# A nanobody against an AMP-dependent synthetase and ligase from Simiduia

Target, possibly a single domain of the protein: MADKPLMPRIELQDGPASDVCRLRLRIEDDLFWFDGHFPDTPILPGVVQMNWARQLGFALWPECEWIRRASNLEVVKFQQVVRPGDSVELVLTLERDRQRLGFAYSAGEKHYSSGRLVVVA

Starting nanobody, numbered sequentially along the chain: QVQLVESGGGLVQAGGSLRLSCAASGSRFLVNEMGWYRQAPGKERELVAAIKGGRRIDYADSVKGRFTISRDNAKNTVYLQMNSLKPEDTAVYYCNFEIIDLPPSPLPRANYWGKGTPVTVSS

Predicted complex (target, then binder):
């Protein structure tokens, strides 16, 4: 069958020259994560949001090899679901000295999720 | 692989204007830099204008005030509006994108170049 994309359309808004990067994600309905695997209402799974943050973090700061191993989640907040059609800002904050990658998904005053990715101790 | 397609070049009289466009084919990649370079016969390729990190714009001194770079990120397209053209602007114009490949293929950054679009400014 047709291969559906695993990543959204992404526009770099600012960075990565600093330790903060801002991205705009267009959450289109053709994403694999909205396929018929979800019985009722298509929402973007929280684990996908976490994985996107880690994968994008490594793509933006490849010198930080530890990001690939940052599988643990600290200070998770999940306030609103992301749905097809949403245009979402993702802010990634790199804490090099602590090997932590902060992420925050939002749209204006609407906050979808946030947290920190850390390496398993 | 990303392919770049330029358009909008041609022959124009001095004082005239042209608008170049360059679209990147493909999807699911991150554009870190996009810009325009030019090469006149017998000269090295030189920067004309670039957008870096999504927001910083650099122009060559020789084109400041006359050329404007802009983008349409929904179409992965960069534009160059060239006003008050001079014979010295005669060159082949190339677009350049610095691309960060997105997962599942986390490759290093790579630069992609268009085939070039000739611009001739007659006196």
């Amino acid at each position: 069958m047709a291969d559906k994309p695993l990543m959204p359309r992404i526009e770099l808004q600012d960075g990565p020259a600093s330790d903060v990067c801002r991205l705009r994600l267009r959450i289109e309905d053709d994403l694999f994560w909205f396929d018929g695997h979800f019985p009722d209402t298509p929402i973007l799974p929280g684990v996908v949001q976490m994985n996107w943050a880690r994968q994008l973090g490594f793509a933006l700061w490849p010198e930080c090899e530890w990001i690939r191993r940052a599988s643990n989640l600290e200070v998770v907040k999940f306030q609103q679901v992301v749905r097809p059609g949403d245009s979402v800002e993702l802010v990634l904050t790199l804490e090099r000295d602590r090997q932590r990658l902060g992420f925050a998904y939002s749209a204006g005053e609407k906050h979808y999720s946030s947290g920190r990715l850390v390496v398993v101790a | 692989q990303v392919q770049l397609v330029e358009s909008g070049g041609g022959l124009v009289q001095a004082g005239g204007s042209l608008r170049l466009s360059c679209a990147a084919s493909g999807s699911r990649f991150l554009v870190n830099e996009m810009g325009w370079y030019r090469q006149a016969p017998g000269k090295e390729r030189e920067l004309v204008a670039a957008i870096k990190g999504g927001r910083r714009i650099d122009y060559a001194d020789s084109v400041k005030g006359r050329f404007t770079i802009s983008r349409d990120n929904a179409k992965n397209t960069v534009y160059l509006q060239m006003n008050s053209l001079k014979p010295e602007d005669t060159a082949v114009y190339y677009c350049n994108f610095e691309i960060i490949d997105l997962p599942p293929s986390p490759l290093p950054r790579a630069n992609y170049w268009g085939k070039g679009t000739p611009v001739t400014v007659s006196s």

All structures and binding effects described here are computed predictions, and none has been measured.

## The binder's loops and the target's N-terminal stretch

The first variant combines E33D in CDR1 with P103G in CDR3. The binder's Glu33 has no steady contact with the target, while its Pro103 rests against target Gln55. The pair is predicted to be deleterious, and the starting design is kept. No reliable bound structure emerges. Glycine may loosen a loop that proline stiffens, but the two replacements cannot be judged separately.

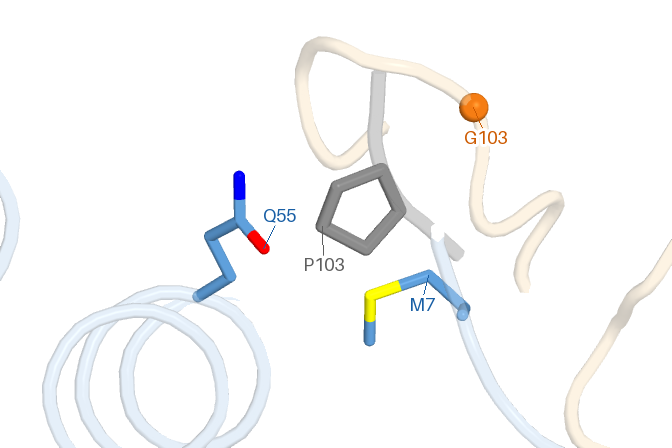
P103G near target Met7 and Gln55, with the old side chain gray, the new one orange and target residues blue, as in all close-ups. Throughout, dashed lines are the polar contacts of just the one model drawn; some don't hold up in repeat predictions, and the text doesn't count them.

Next come R28K and G54I. Arg28 in CDR1 lies against target Pro5 and Met7, and Gly54 in CDR2 grazes target Leu12 and Gln13. The result is a predicted loss, with the binder's placement uncertain. Lysine keeps the charge but lacks arginine's flat guanidinium group, and isoleucine adds bulk where there was no side chain; either could matter.

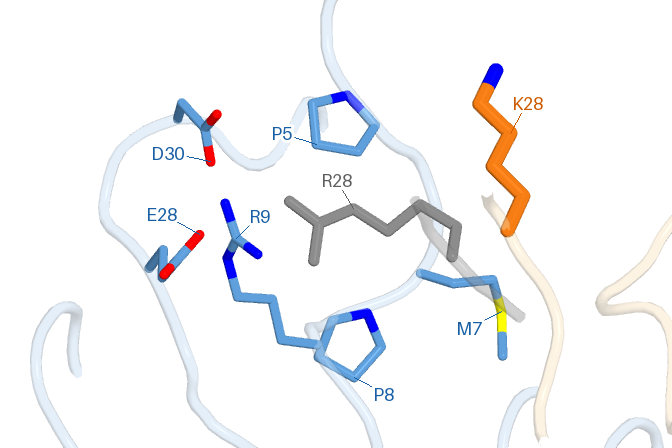
R28K with target Pro5, Met7, Arg9, Glu28 and Asp30.

N32H and G54R alter two lightly engaged binder residues: Asn32 brushes target Leu12, Gly15 and Pro16, and Gly54 skims Leu12 and Gln13. This variant is predicted to be damaging. It has no dependable pose, so crowding by the larger side chains is only a possibility.

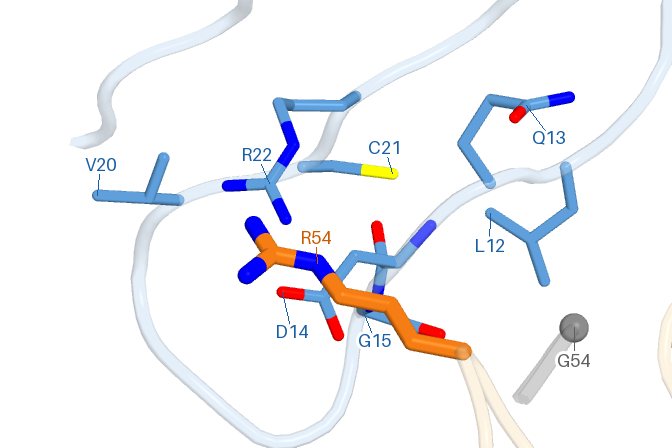
G54R, laid onto the earlier design's pose, near target Leu12, Gln13, Asp14 and Gly15.

The following variant carries L30I and S105P. Leu30 in CDR1 packs against target Ile10, Leu23 and Leu60, whereas Ser105 in CDR3 makes no lasting contact. The combination is predicted to be beneficial and becomes the best design so far. Ile30 packs only on target Ile10, and Pro105 stays off the target, so the contacts do not explain the gain. Both new residues restrict backbone motion, which may help hold their loops in shape.

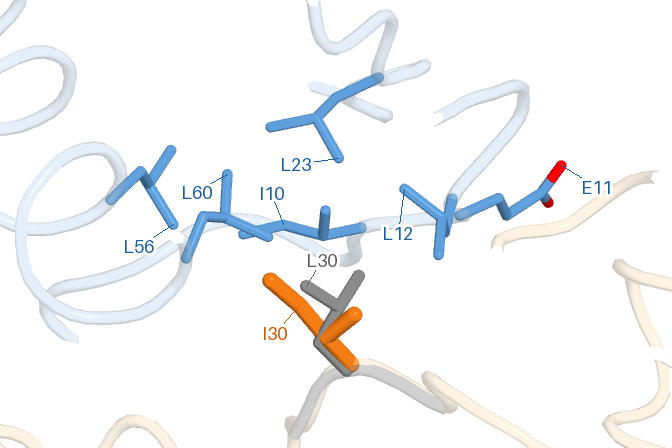
L30I among target Ile10, Leu12, Leu23 and Leu60.

## CDR2 and the target's Leu12 to Gly15

G53A and G54V give side chains to neighboring CDR2 glycines. Gly53 forms a backbone-to-backbone hydrogen bond with target Gly15, and Gly54 lightly touches target Leu12, Gln13 and Gly15. The effect is predicted to be neutral, and the variant is not adopted. Ala53 loses the hydrogen bond, while Val54 packs on target Asp14 and the binder's Arg55 stops doing so. The new contact may offset those given up.

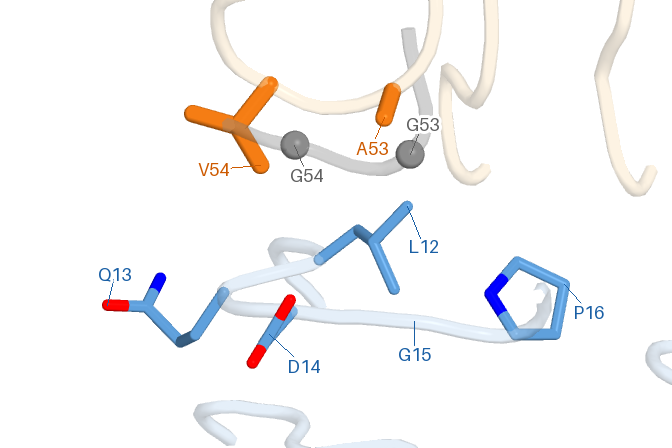
G53A and G54V beside target Leu12 to Pro16.

G54Q is paired with I100R, which replaces a CDR3 isoleucine that sits on Ala59 of the target's helix. A large predicted loss follows, with no trustworthy model of the complex. Putting a charge against a nonpolar patch is plausibly costly, though Gln54 may share the blame.

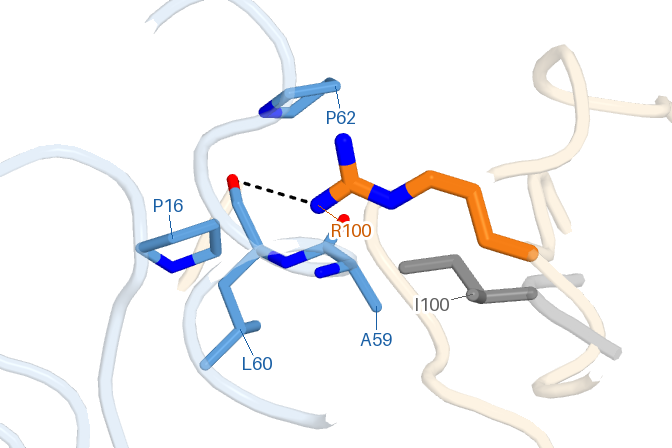
I100R near target Ala59, Leu60 and Pro62.

I30Y and G54P replace the binder's Ile30, which packs on target Ile10, and the lightly contacting Gly54. Together they are predicted to be severely damaging, and no clear binding mode remains. Tyrosine may be too large for a site that accommodates leucine or isoleucine, and proline forbids many backbone angles open to glycine.

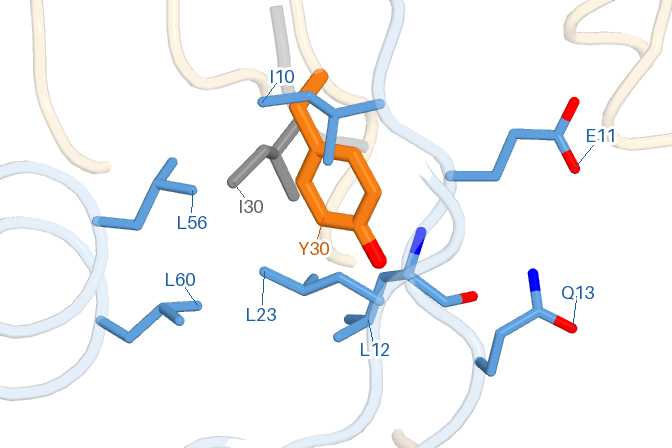
I30Y, laid onto the earlier design's pose, among target Ile10, Leu12, Leu23 and Leu60.

I30L restores the original leucine opposite target Ile10, while G53S replaces the glycine bonded to target Gly15. The variant is predicted to be strongly deleterious and cannot be placed with confidence. Reversing part of the earlier gain may contribute, but the share due to Ser53 is unknown.

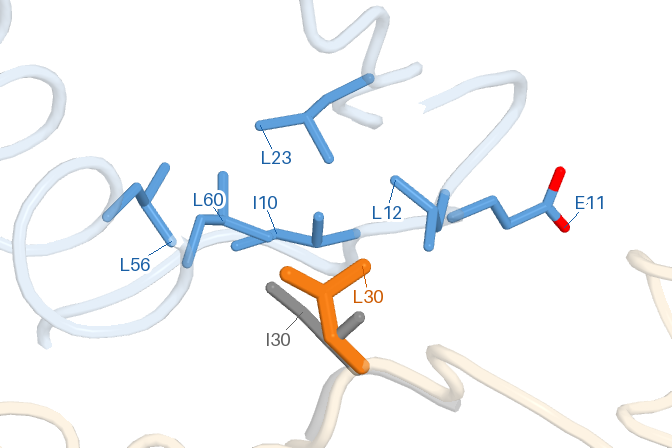
I30L with target Ile10, Leu12, Leu23 and Leu60.

## The hydrophobic face and its charged rim

R28Y is combined with G53I, again at the glycine bonded to target Gly15. In the best design so far, the binder's Arg28 packs on target Pro5, Pro8 and Arg9 and forms salt bridges with target Glu28 and Asp30, despite the like charge of Arg9 nearby. The prediction is a heavy loss, without a reliable pose. Tyrosine cannot form salt bridges, and a branched side chain at position 53 may disturb the backbone pairing.

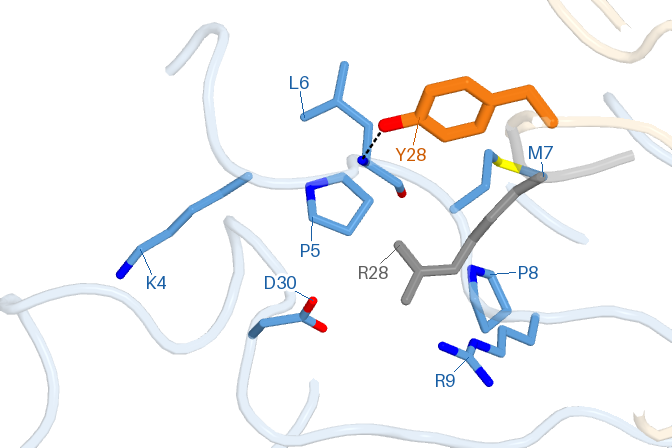
R28Y near target Pro5, Pro8, Arg9 and Asp30.

Consider next N32L and P104T. The binder's Asn32 only brushes target Leu12, Gly15 and Pro16, and its Pro104 has no steady partner. This pair is predicted to be highly advantageous and is carried forward. Leu32 packs on target Leu12 and Leu60, and Thr104 on target Leu6. In CDR3, Ile100 also gains target Leu60, and Arg109 gains Pro62. Exchanging a polar amide for a hydrocarbon chain probably suits this leucine-rich surface, although either replacement could drive the gain.

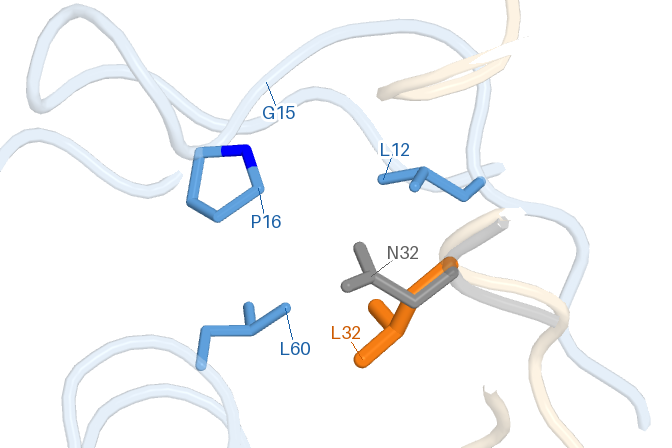
N32L with target Leu12, Gly15, Pro16 and Leu60.

R28L and G54T follow. The binder's Arg28 now adds a hydrogen bond to the backbone of target Met7 to its packing and salt bridges, while Gly54 grazes target Leu12 and Gln13. The variant is predicted to be deleterious and is set aside. Thr54 packs on Leu12 and Gln13, but Leu28 keeps only the contact with target Arg9. The added packing apparently cannot make up for the lost polar interactions.

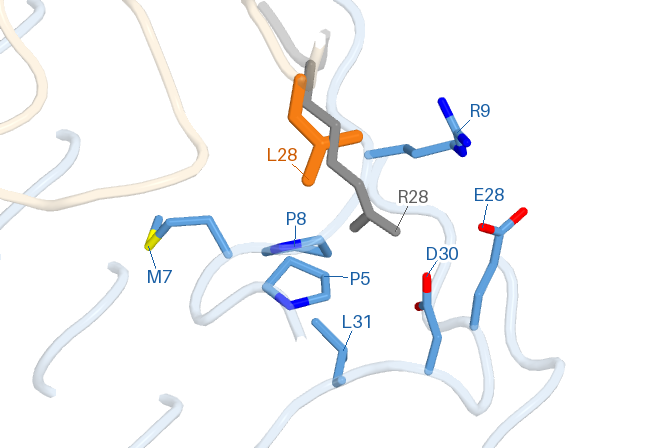
R28L near target Met7, Arg9, Glu28 and Asp30.

P103D and A110Y both lie in CDR3, where Pro103 now just reaches target Met7 and Ala110 has no regular contact. They bring a predicted gain, and this variant becomes the best design so far. Neither new residue steadily touches the target, and the binder's Arg28 even loses its hydrogen bond to Met7 and its packing on Pro8. The contacts offer no explanation, though an effect on loop shape is possible.

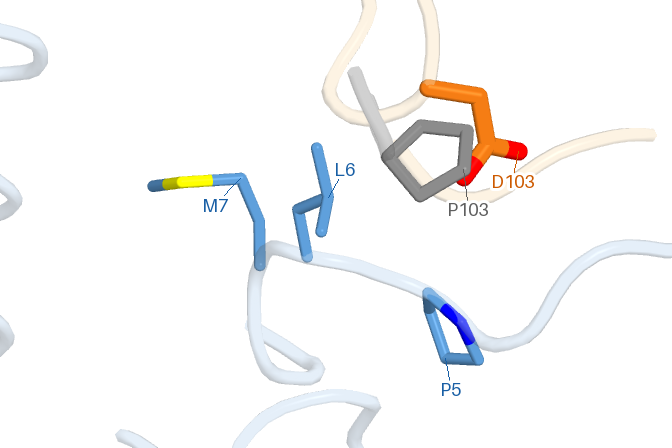
P103D near target Pro5, Leu6 and Met7.

## CDR2 at the end of the strand, CDR3 on the helix

G54L and R55K change adjacent CDR2 residues. Gly54 skims target Leu12, Gln13 and Gly15, and Arg55 packs on target Asp14 and forms a salt bridge with it. The replacements are predicted to be damaging. Leu54 packs on Leu12 and Gln13, but Lys55 finds no steady partner. The binder also loses the hydrogen bond from Gly53 to target Gly15 and the packing of framework Asn73 on target Glu11. This suggests a shifted loop, in which keeping the positive charge is not enough.

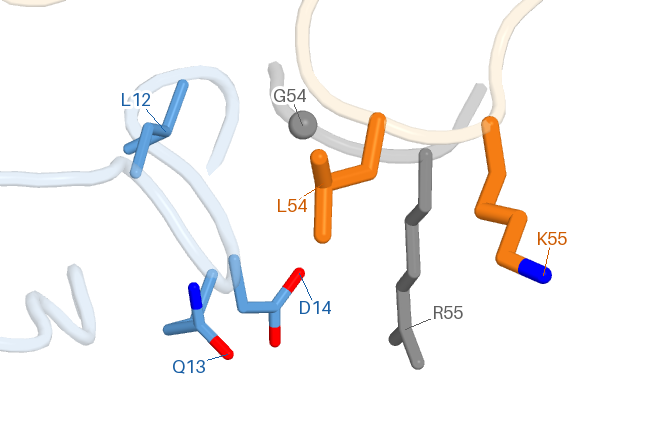
G54L and R55K beside target Leu12, Gln13 and Asp14.

In CDR3, L102R replaces a leucine packed on target Met7 and Ile10. R109V replaces an arginine that hydrogen-bonds to the backbone of target Ala59 and Leu60 and rests on Pro62. The predicted loss is large. Arg102 packs on target Met7 and Pro8 and bonds to their backbone but gives up Ile10, while Val109 scarcely reaches Ala59. The binder's Arg28 also loses target Arg9 and its salt bridge with Glu28. Backbone carbonyls near the end of a helix are good partners for arginine, and valine's side chain cannot bond to them, which probably accounts for part of the loss.

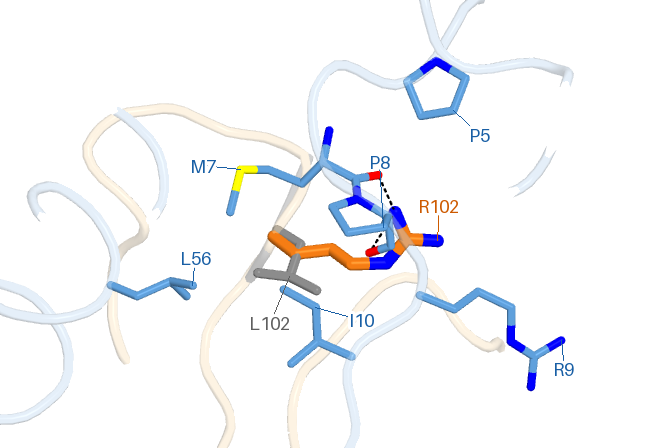
L102R near target Met7, Pro8, Ile10 and Leu56.

V31I and G53D replace the binder's Val31, in faint contact with target Leu12, and Gly53, bonded to target Gly15. They are predicted to be tolerated but bring no gain, so neither is kept. Ile31 still only grazes Leu12, while Asp53 preserves the backbone hydrogen bond and packs on Gly15. Position 53 can therefore accept a side chain, at least this short one.

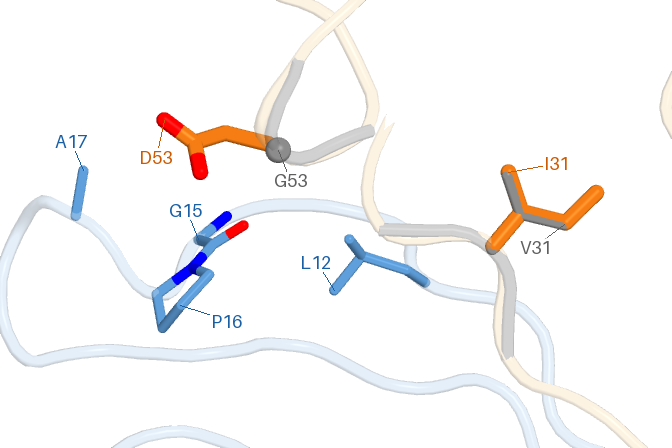
G53D and V31I with target Leu12, Gly15, Pro16 and Ala17.

V31Y and G53R put larger residues at the same sites, facing target Leu12 and Gly15. This combination is predicted to be strongly deleterious. Tyr31 makes no closer contact, and Arg53 packs on target Pro16 instead of bonding to Gly15. The binder's Arg55 leaves target Asp14 for the backbone of Gln13, and its Ile30 loses packing on target Leu12. The extra bulk seems to displace neighboring contacts.

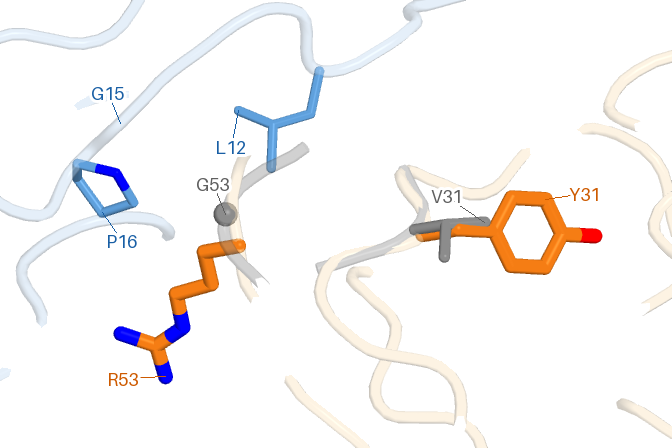
G53R and V31Y with target Leu12, Gly15 and Pro16.

G53E, again at the glycine bonded to target Gly15, comes with L107Q. Leu107 in CDR3 nestles against target Met7, Gln55, Leu56 and Ala59. The outcome is a predicted loss. Glu53 trades the hydrogen bond for packing on target Pro16, Gln107 only brushes Ala59, and the binder's Arg109 comes off target Pro62. A polar amide probably suits this largely nonpolar site poorly, and glutamate, like arginine, may be too long at position 53.

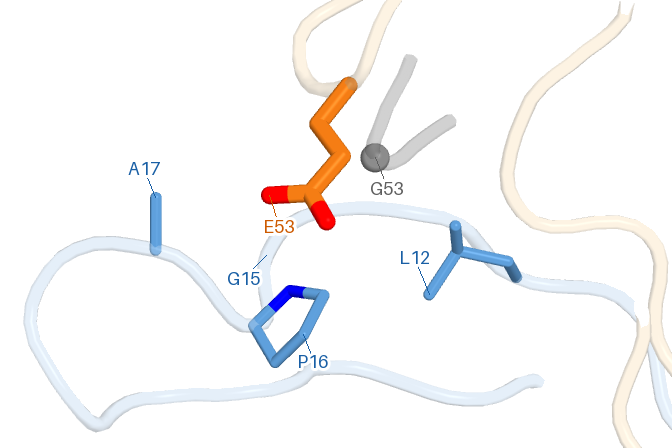
G53E near target Leu12, Gly15, Pro16 and Ala17.

L107M changes that same leucine on the helix, and R109F replaces the arginine bonded to the backbone of target Ala59 and Leu60. The pair is predicted to be damaging. Met107 retains all of leucine's partners, whereas Phe109 has no steady contact. Losing the arginine is thus the likelier cause, although it is not tested alone.

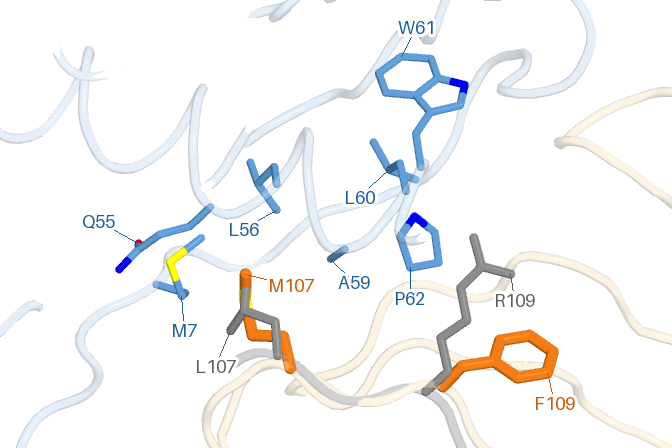
L107M and R109F with target Met7, Gln55, Leu56, Ala59, Leu60 and Pro62.

## What this target wants from a binder

The best design overall carries L30I, N32L, P103D, P104T, S105P and A110Y. It is predicted to bind far better than the starting nanobody, and its interface is modelled with confidence.

Final sequence: QVQLVESGGGLVQAGGSLRLSCAASGSRFIVLEMGWYRQAPGKERELVAAIKGGRRIDYADSVKGRFTISRDNAKNTVYLQMNSLKPEDTAVYYCNFEIIDLDTPPLPRYNYWGKGTPVTVSS

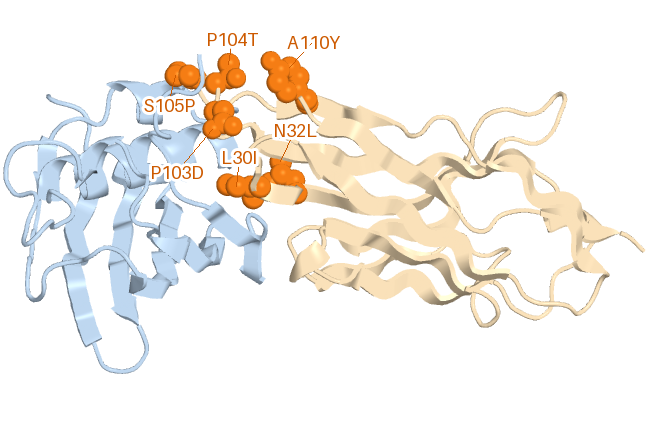
The whole final complex, with the target pale blue, the binder pale orange and the side chains that differ from the start as orange spheres.

The predictions favor aliphatic side chains across the target's strand and helix. The binder's Ile30 covers target Ile10 and Leu12, Leu102 covers Met7 and Ile10, Ile100 covers Ala59 and Leu60, and Leu107 lies between Met7 and the helix. Leucine at binder position 32 is part of the largest predicted gain, though it is not among the final model's main contacts.

Around this core, they favor arginine at binder position 28 for target Glu28 and Asp30, at 55 for target Asp14, and at 109 for the backbone of Ala59 and Leu60. Every variant replacing one of these arginines is a predicted loss, even with lysine. Glycine or aspartate at binder position 53 preserves the backbone bond to target Gly15, and framework Asn73 hydrogen-bonds to target Glu11.

The predictions argue against charged or polar residues at binder positions 100, 102 and 107, tyrosine at 30, and long or bulky side chains at 53. No variant that replaces Gly54 improves on the design it comes from. Because all replacements come in pairs, these preferences are inferences from the pattern as a whole.